Q: How can a small protein grip a site that mixes greasy and charged groups? The target is a YcgN family cysteine cluster protein from Mesorhizobium, whose strands carry aromatic rings and methionine alongside arginines.

The target sequence is: MKQPRGWIALAWLLLAGDADAHDWYTGKKDPVLRYDCCGNKDCHPIDSRAVRETKDGYYVRLPRPAYLNEPQEPEWFIPRERAQVSIDDRYHLCERLMTFYRTIIPHTKFEAYYRFRWTCFFVPKGTS

The starting minibinder is: QEVEILFDEDDPKASLREFVKTVKKKLSKKEVKKVISAFKEVLREKFPDADEDFFKELYAVLD

Co-folded model of the target and the binder:
Amino acid sequence: MKQPRGWIALAWLLLAGDADAHDWYTGKKDPVLRYDCCGNKDCHPIDSRAVRETKDGYYVRLPRPAYLNEPQEPEWFIPRERAQVSIDDRYHLCERLMTFYRTIIPHTKFEAYYRFRWTCFFVPKGTS
Amino acid sequence: QEVEILFDEDDPKASLREFVKTVKKKLSKKEVKKVISAFKEVLREKFPDADEDFFKELYAVLD
């Protein structure tokens, strides 16, 4: 047993890093628009401190990477009827980074800009 | 005057239909032609490995 265990731990970490949490999101749809939540969209848990519940719905504010070349919406309002129950006690959000192309007339050279768009929102079990 | 298109790679035809609709509403016919022609260049850059049948299909939506 001369081989250092660091080799095995590193390989294990790499395998664990490939884990994807899409299993329970699969087949979920927005309850109003009926579009699929998962697929080419990113679904993940979000910190409860990012969510503020009101009687009409939820305000969601997430930190955004500084490398994006377009200001992101600082806050999303999600109507209560578009929220669905999560499998656990956490909030979850499905979103996608969308590409926009923009030009200013009379110039016709387009520049690419990127903005997040949310597609599905899940609230903890027991949230009424 | 600003022109913007949301381009969804998973549904490019729908994206281009919205683009055409938007530019025709906002711009003169001459400006529409120039902007559409310029966006065809963007499509070429975005899909460098696509065949000509792919572009022919997308251009039909733009034209």

A: In general, a binder must cover nonpolar surface while leaving polar groups a partner or access to water. This one starts with its strand paired against a target strand and its helices against the target's Y101 and F110. All structures and effects on binding here come from computation, not experiment.

Q: What comes of changing the binder's D to N at position 11 and K to E at position 34?

A: Predicted affinity is about the same, so the start remains the working design. In the binder's loop, D11 has no steady partner, and N11 only grazes the target's Y35. Position 34, in the second helix, brushes the target's T108 with either charge.

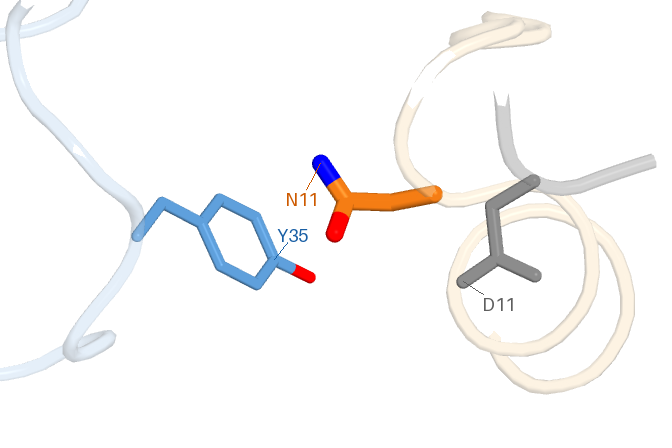
D to N at position 11 near target Y35, with the old side chain gray, the new one orange and the target blue. These views use one predicted model apiece and draw its polar contacts as dashes; the text goes by what most predictions agree on, which may be fewer bonds.

Q: What about F to D at position 19 with K to G at position 46?

A: Predicted affinity decreases, and the pair is dropped. The binder's F19, in the first helix, rests on the target's F110, while its K46, in the second, lies against and hydrogen bonds to the target's Y101. The new design cannot be placed reliably. Lost nonpolar contact and a less stable fold are both plausible causes.

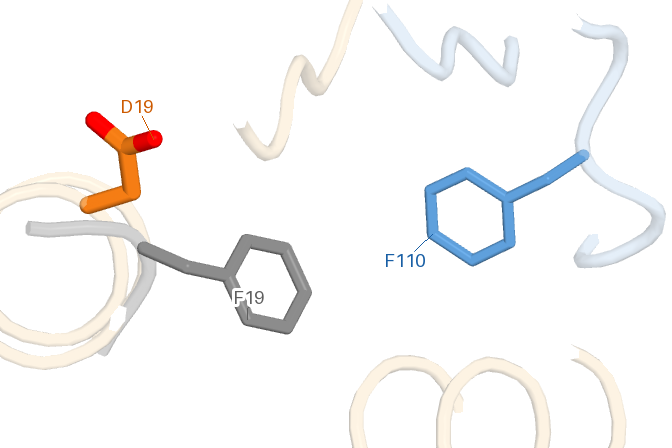
F to D at position 19 beside target F110, with the variant overlaid on the earlier pose.

Q: And V to S at position 42?

A: This is predicted to weaken binding, so valine stays. From the second helix it touches the target's Y101 and F110, whereas serine scarcely reaches F110. A small polar group probably covers these rings poorly.

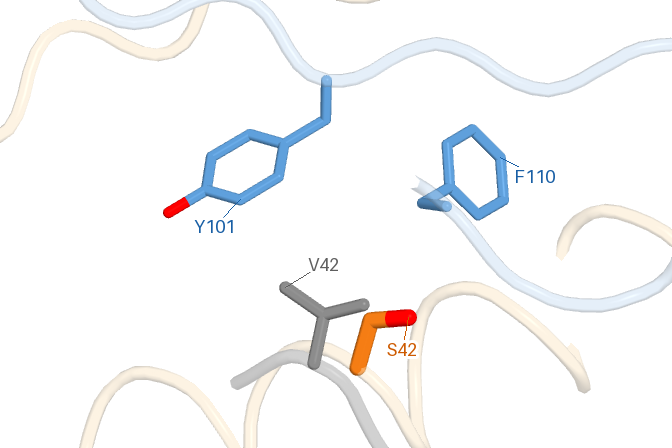
V to S at position 42, with target Y101 and F110.

Q: How does L to E at position 6 fare?

A: Predicted affinity holds level, and the change is not kept. Like leucine, glutamate at this strand position lies on the target's M98 and F100, and it adds a salt bridge to R117. The cost of taking water from the charge may cancel that gain.

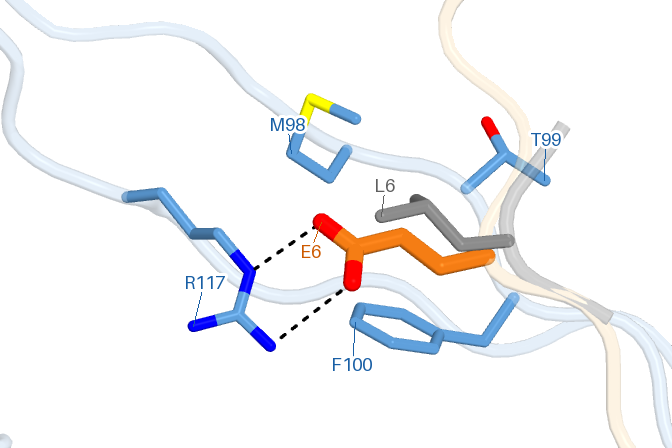
L to E at position 6, with target M98, F100 and R117.

Q: Suppose L to E at position 6 comes with Q to G at position 1?

A: Predicted binding is again essentially unchanged, and the working design stands. The glutamate bridges to the target's R117 as before. The binder's first residue hydrogen bonds to the target's I105 through its backbone, which glycine can also do.

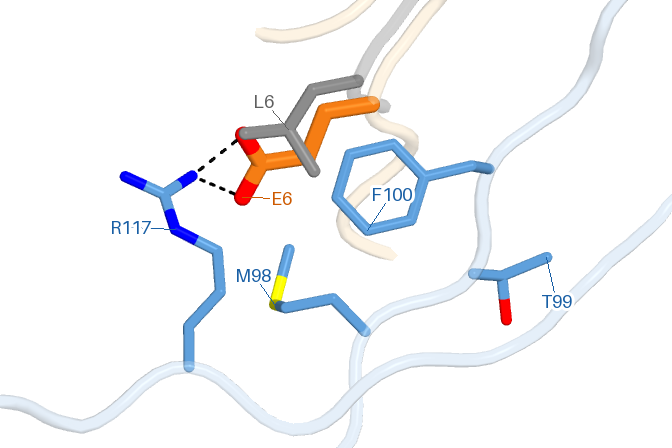
L to E at position 6, shown against target M98, T99, F100 and R117.

Q: What does E to Y at position 2 do?

A: It leaves predicted affinity much as it is and is not adopted. This loop position trades a salt bridge with the target's R102 for contact with its I104, apparently an even exchange.

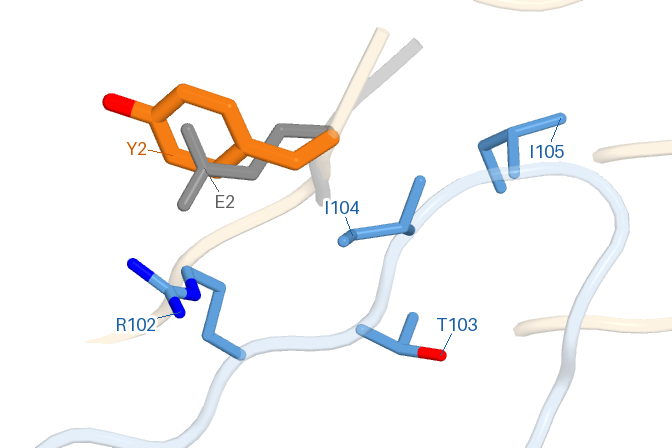
E to Y at position 2, near target R102 and I104.

Q: What about I to F at position 5 with L to P at position 6?

A: Predicted affinity increases greatly, and this becomes the working design. The binder's F5 keeps the backbone hydrogen bond and side-chain contact with the target's Y101 and also reaches F110, which the binder's F19 no longer touches. Proline still covers the target's M98 and F100 and now meets R117. The binder's D8 also gains a hydrogen bond to the target's N40 and a salt bridge to K41. The ring may fill the aromatic patch better and proline may stiffen the strand, but neither change is tested alone.

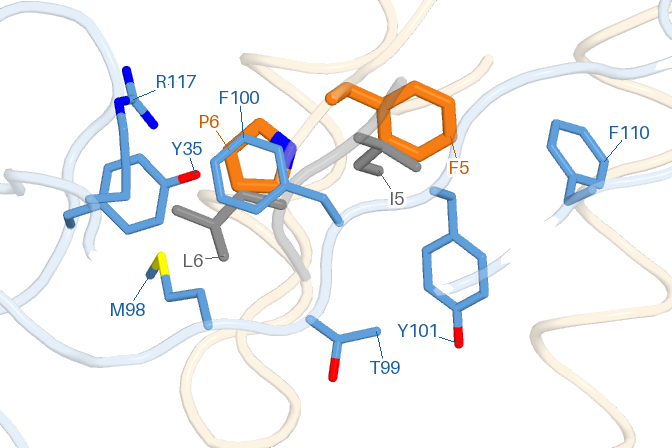
I to F at position 5 and L to P at position 6, with target M98, F100, Y101 and F110 and the old binder overlaid on the new pose.

Q: From there, what follows F to A at position 7 and A to G at position 38?

A: The pair is predicted to weaken binding sharply and is discarded. The binder's F7 rests on the target's Y101, and its A38 on T108 and F110. No dependable pose emerges afterward. Both changes remove nonpolar surface, and glycine may also loosen the second helix.

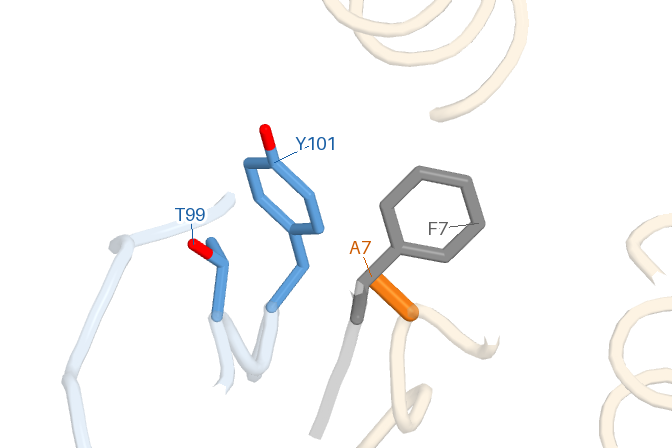
F to A at position 7, with target T99 and Y101.

Q: And V to L at position 3 with K to H at position 34?

A: Predicted affinity decreases greatly, so neither is kept. Leucine preserves the strand pairing with the target's T103 and touches I105, but histidine only skims T108, where lysine makes fuller contact. The binder's D8 loses the target's N40 and K41, and its P6 loses R117, suggesting that the disturbance spreads along the strand.

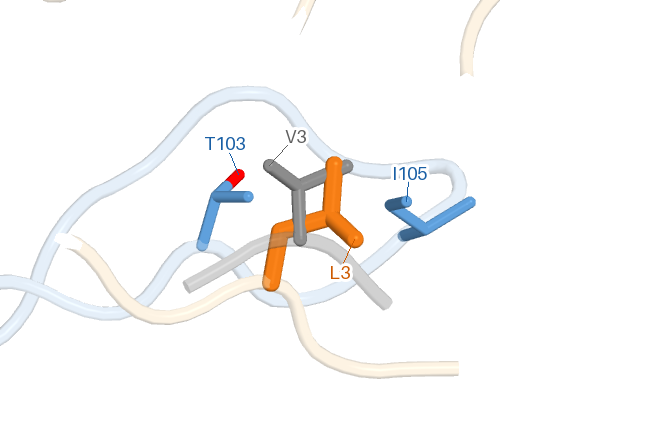
V to L at position 3, with target T103 and I105 and the old binder overlaid on the new pose.

Q: How about K to E at position 34 with V to A at position 35?

A: There is a large decrease in predicted affinity, and the working design stays. Glutamate leaves the target's T108 and merely brushes P106 and H107. Alanine hardly reaches the target's H107 and F110, which valine sits against, so the second helix probably fits more loosely.

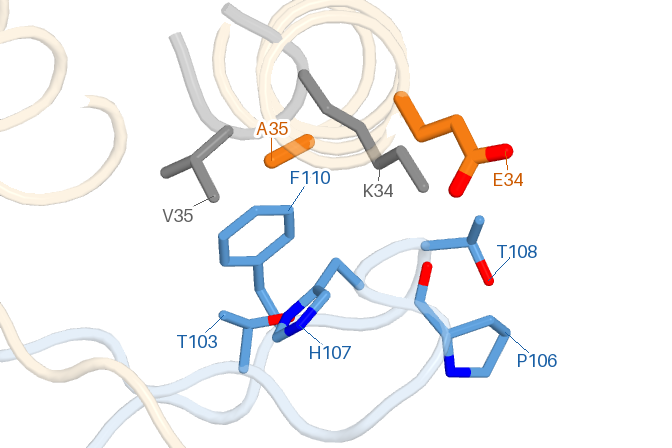
K to E at position 34 and V to A at position 35, with target H107, T108 and F110.

Q: What happens with D to N at position 11 alone?

A: It is predicted to strengthen binding and joins the working design. By now the binder's D11 touches the target's Y35, bridges to K41 and hydrogen bonds to the backbone of D36, close to that residue's negative charge. Asparagine gives up the salt bridge, keeps the other contacts and settles against D36, probably because the repulsion is gone. In the starting design this position hardly meets the target, which may explain why the same change, paired with another, shows no benefit there.

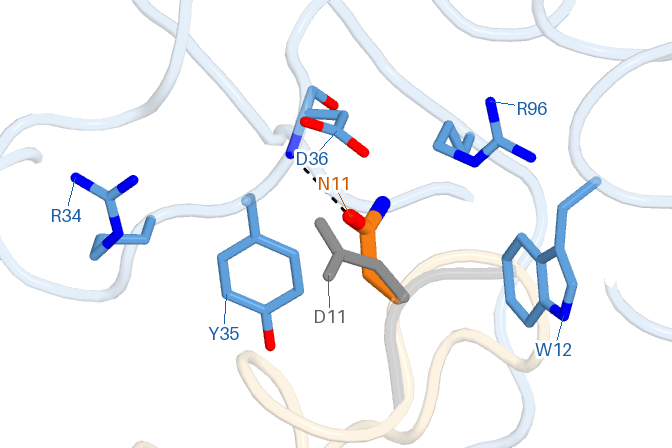
D to N at position 11, with target Y35 and D36 and the old binder overlaid on the new pose.

Q: What about A to L at position 38?

A: Predicted affinity decreases, so alanine stays. Leucine retains the target's T108 and F110 and adds H107. The contacts do not explain the loss, though crowding is possible.

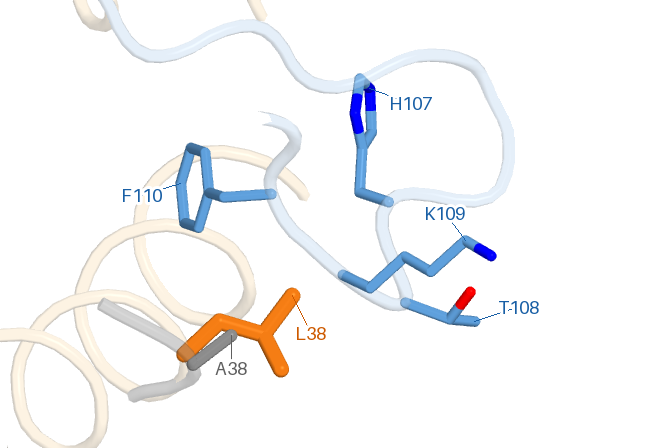
A to L at position 38, with target H107, T108 and F110.

Q: And P to E at position 6 with D to S at position 51?

A: Together they are predicted to weaken binding greatly, and both are dropped. Loop position 51 has no lasting target contact either way. Glutamate keeps the target's M98 and F100 and bridges to R117, but the binder shifts and its N11 loses Y35 and D36. Since glutamate and leucine are about equal in the starting design, proline's shape may be what holds the following loop in place.

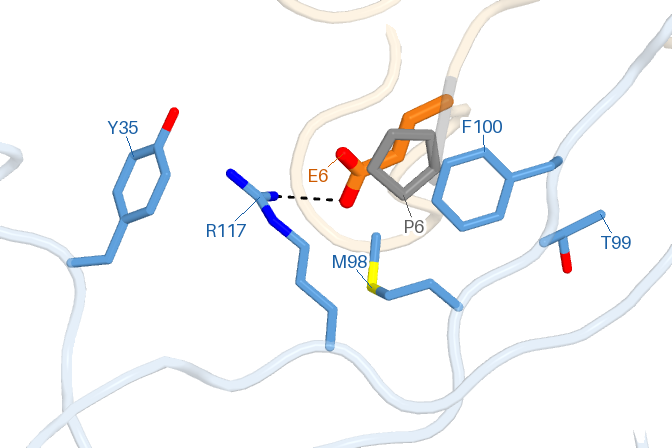
P to E at position 6, with target M98, F100 and R117.

Q: What comes of A to G at position 50 with E to R at position 57?

A: Predicted affinity decreases steeply, and the design is set aside. Neither position, in a loop and the third helix respectively, steadily contacts the target before or after. The binder's P6 loses the target's M98 and its N11 loses D36, so the effect seems indirect.

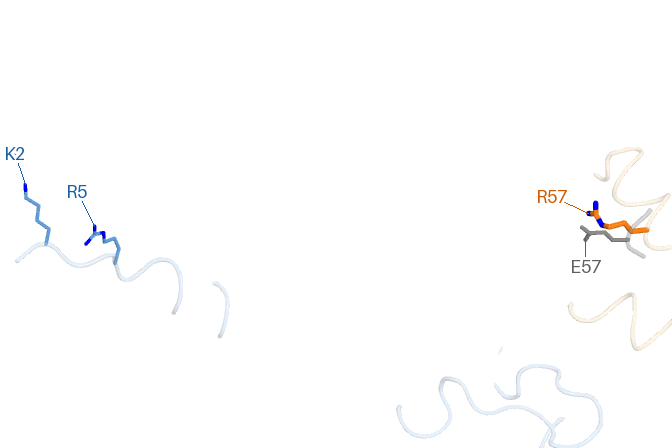
E to R at position 57, with target K2 and R5.

Q: How about S to A at position 15 with D to N at position 53?

A: This design also shows a large decrease in predicted affinity and is not kept. The first helix loses serine's faint touch on the target's Y35, while position 53, in the third, has no steady partner either way. Contacts with the target's M98, R96 and D36 loosen elsewhere, for no evident reason.

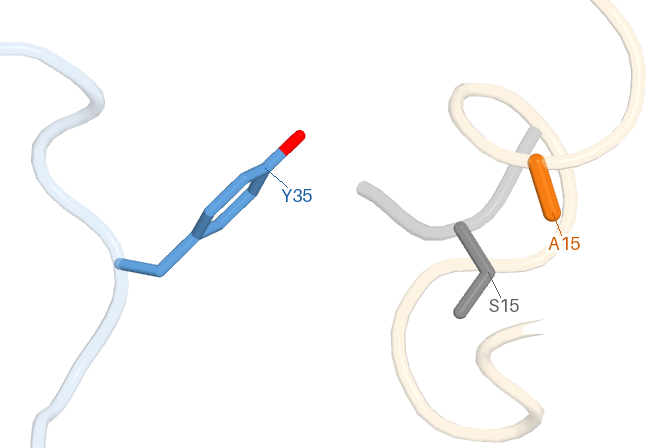
S to A at position 15, near target Y35.

Q: And E to M at position 18?

A: It is predicted to weaken binding considerably, so glutamate stays. From the first helix, the binder's E18 lies on the target's L33, hydrogen bonds to Y35 and forms a salt bridge with R117. Methionine only grazes Y35, which suggests that this spot needs the carboxylate.

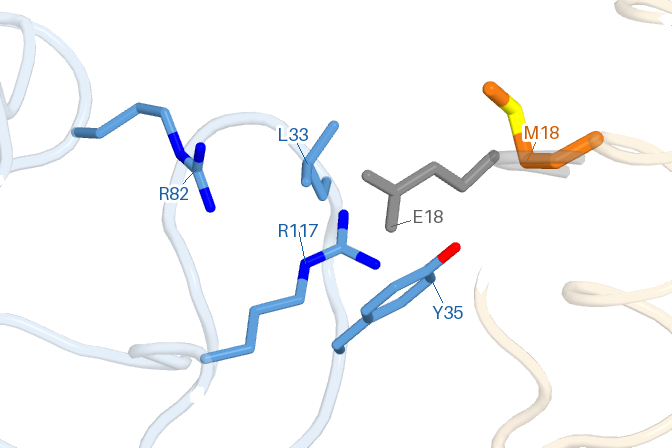
E to M at position 18, with target L33, Y35 and R117.

Q: Which design is best overall?

A: The one carrying I to F at position 5, L to P at position 6 and D to N at position 11. Its predicted affinity is far above the start's, and its interface is modelled with confidence.

Its sequence is: QEVEFPFDEDNPKASLREFVKTVKKKLSKKEVKKVISAFKEVLREKFPDADEDFFKELYAVLD

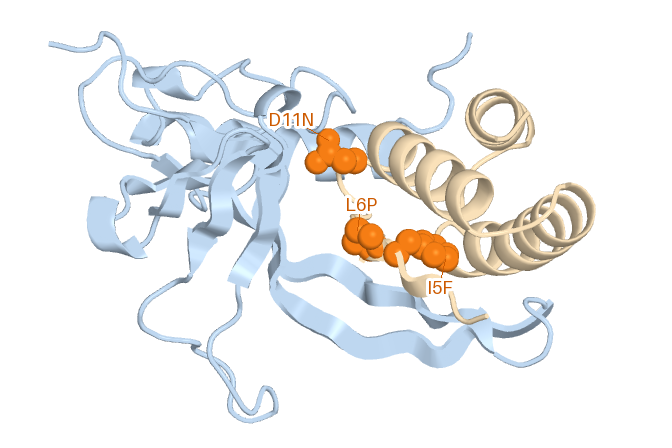
The final complex, with the target pale blue, the binder pale orange and side chains that differ from the start as orange spheres.

Q: What does this target want from a binder?

A: The predictions favor a strand whose positions 3, 5 and 7 pair with the backbone of the target's T103, Y101 and T99, with phenylalanine at 5 and proline at 6 taken together. They favor nonpolar cover for the target's Y101 and F110 from the binder's F5, F7, V35, F39 and V42, with a small alanine at 38. On the polar side, they prefer a neutral amide at 11 beside the target's D36, and glutamate at 18 facing its Y35 and R117.

They argue against shrinking the nonpolar cluster or making it polar, adding bulk at 38, and removing the charge at 18. An extra salt bridge need not raise predicted affinity, and positions away from the interface cannot be assumed free to change.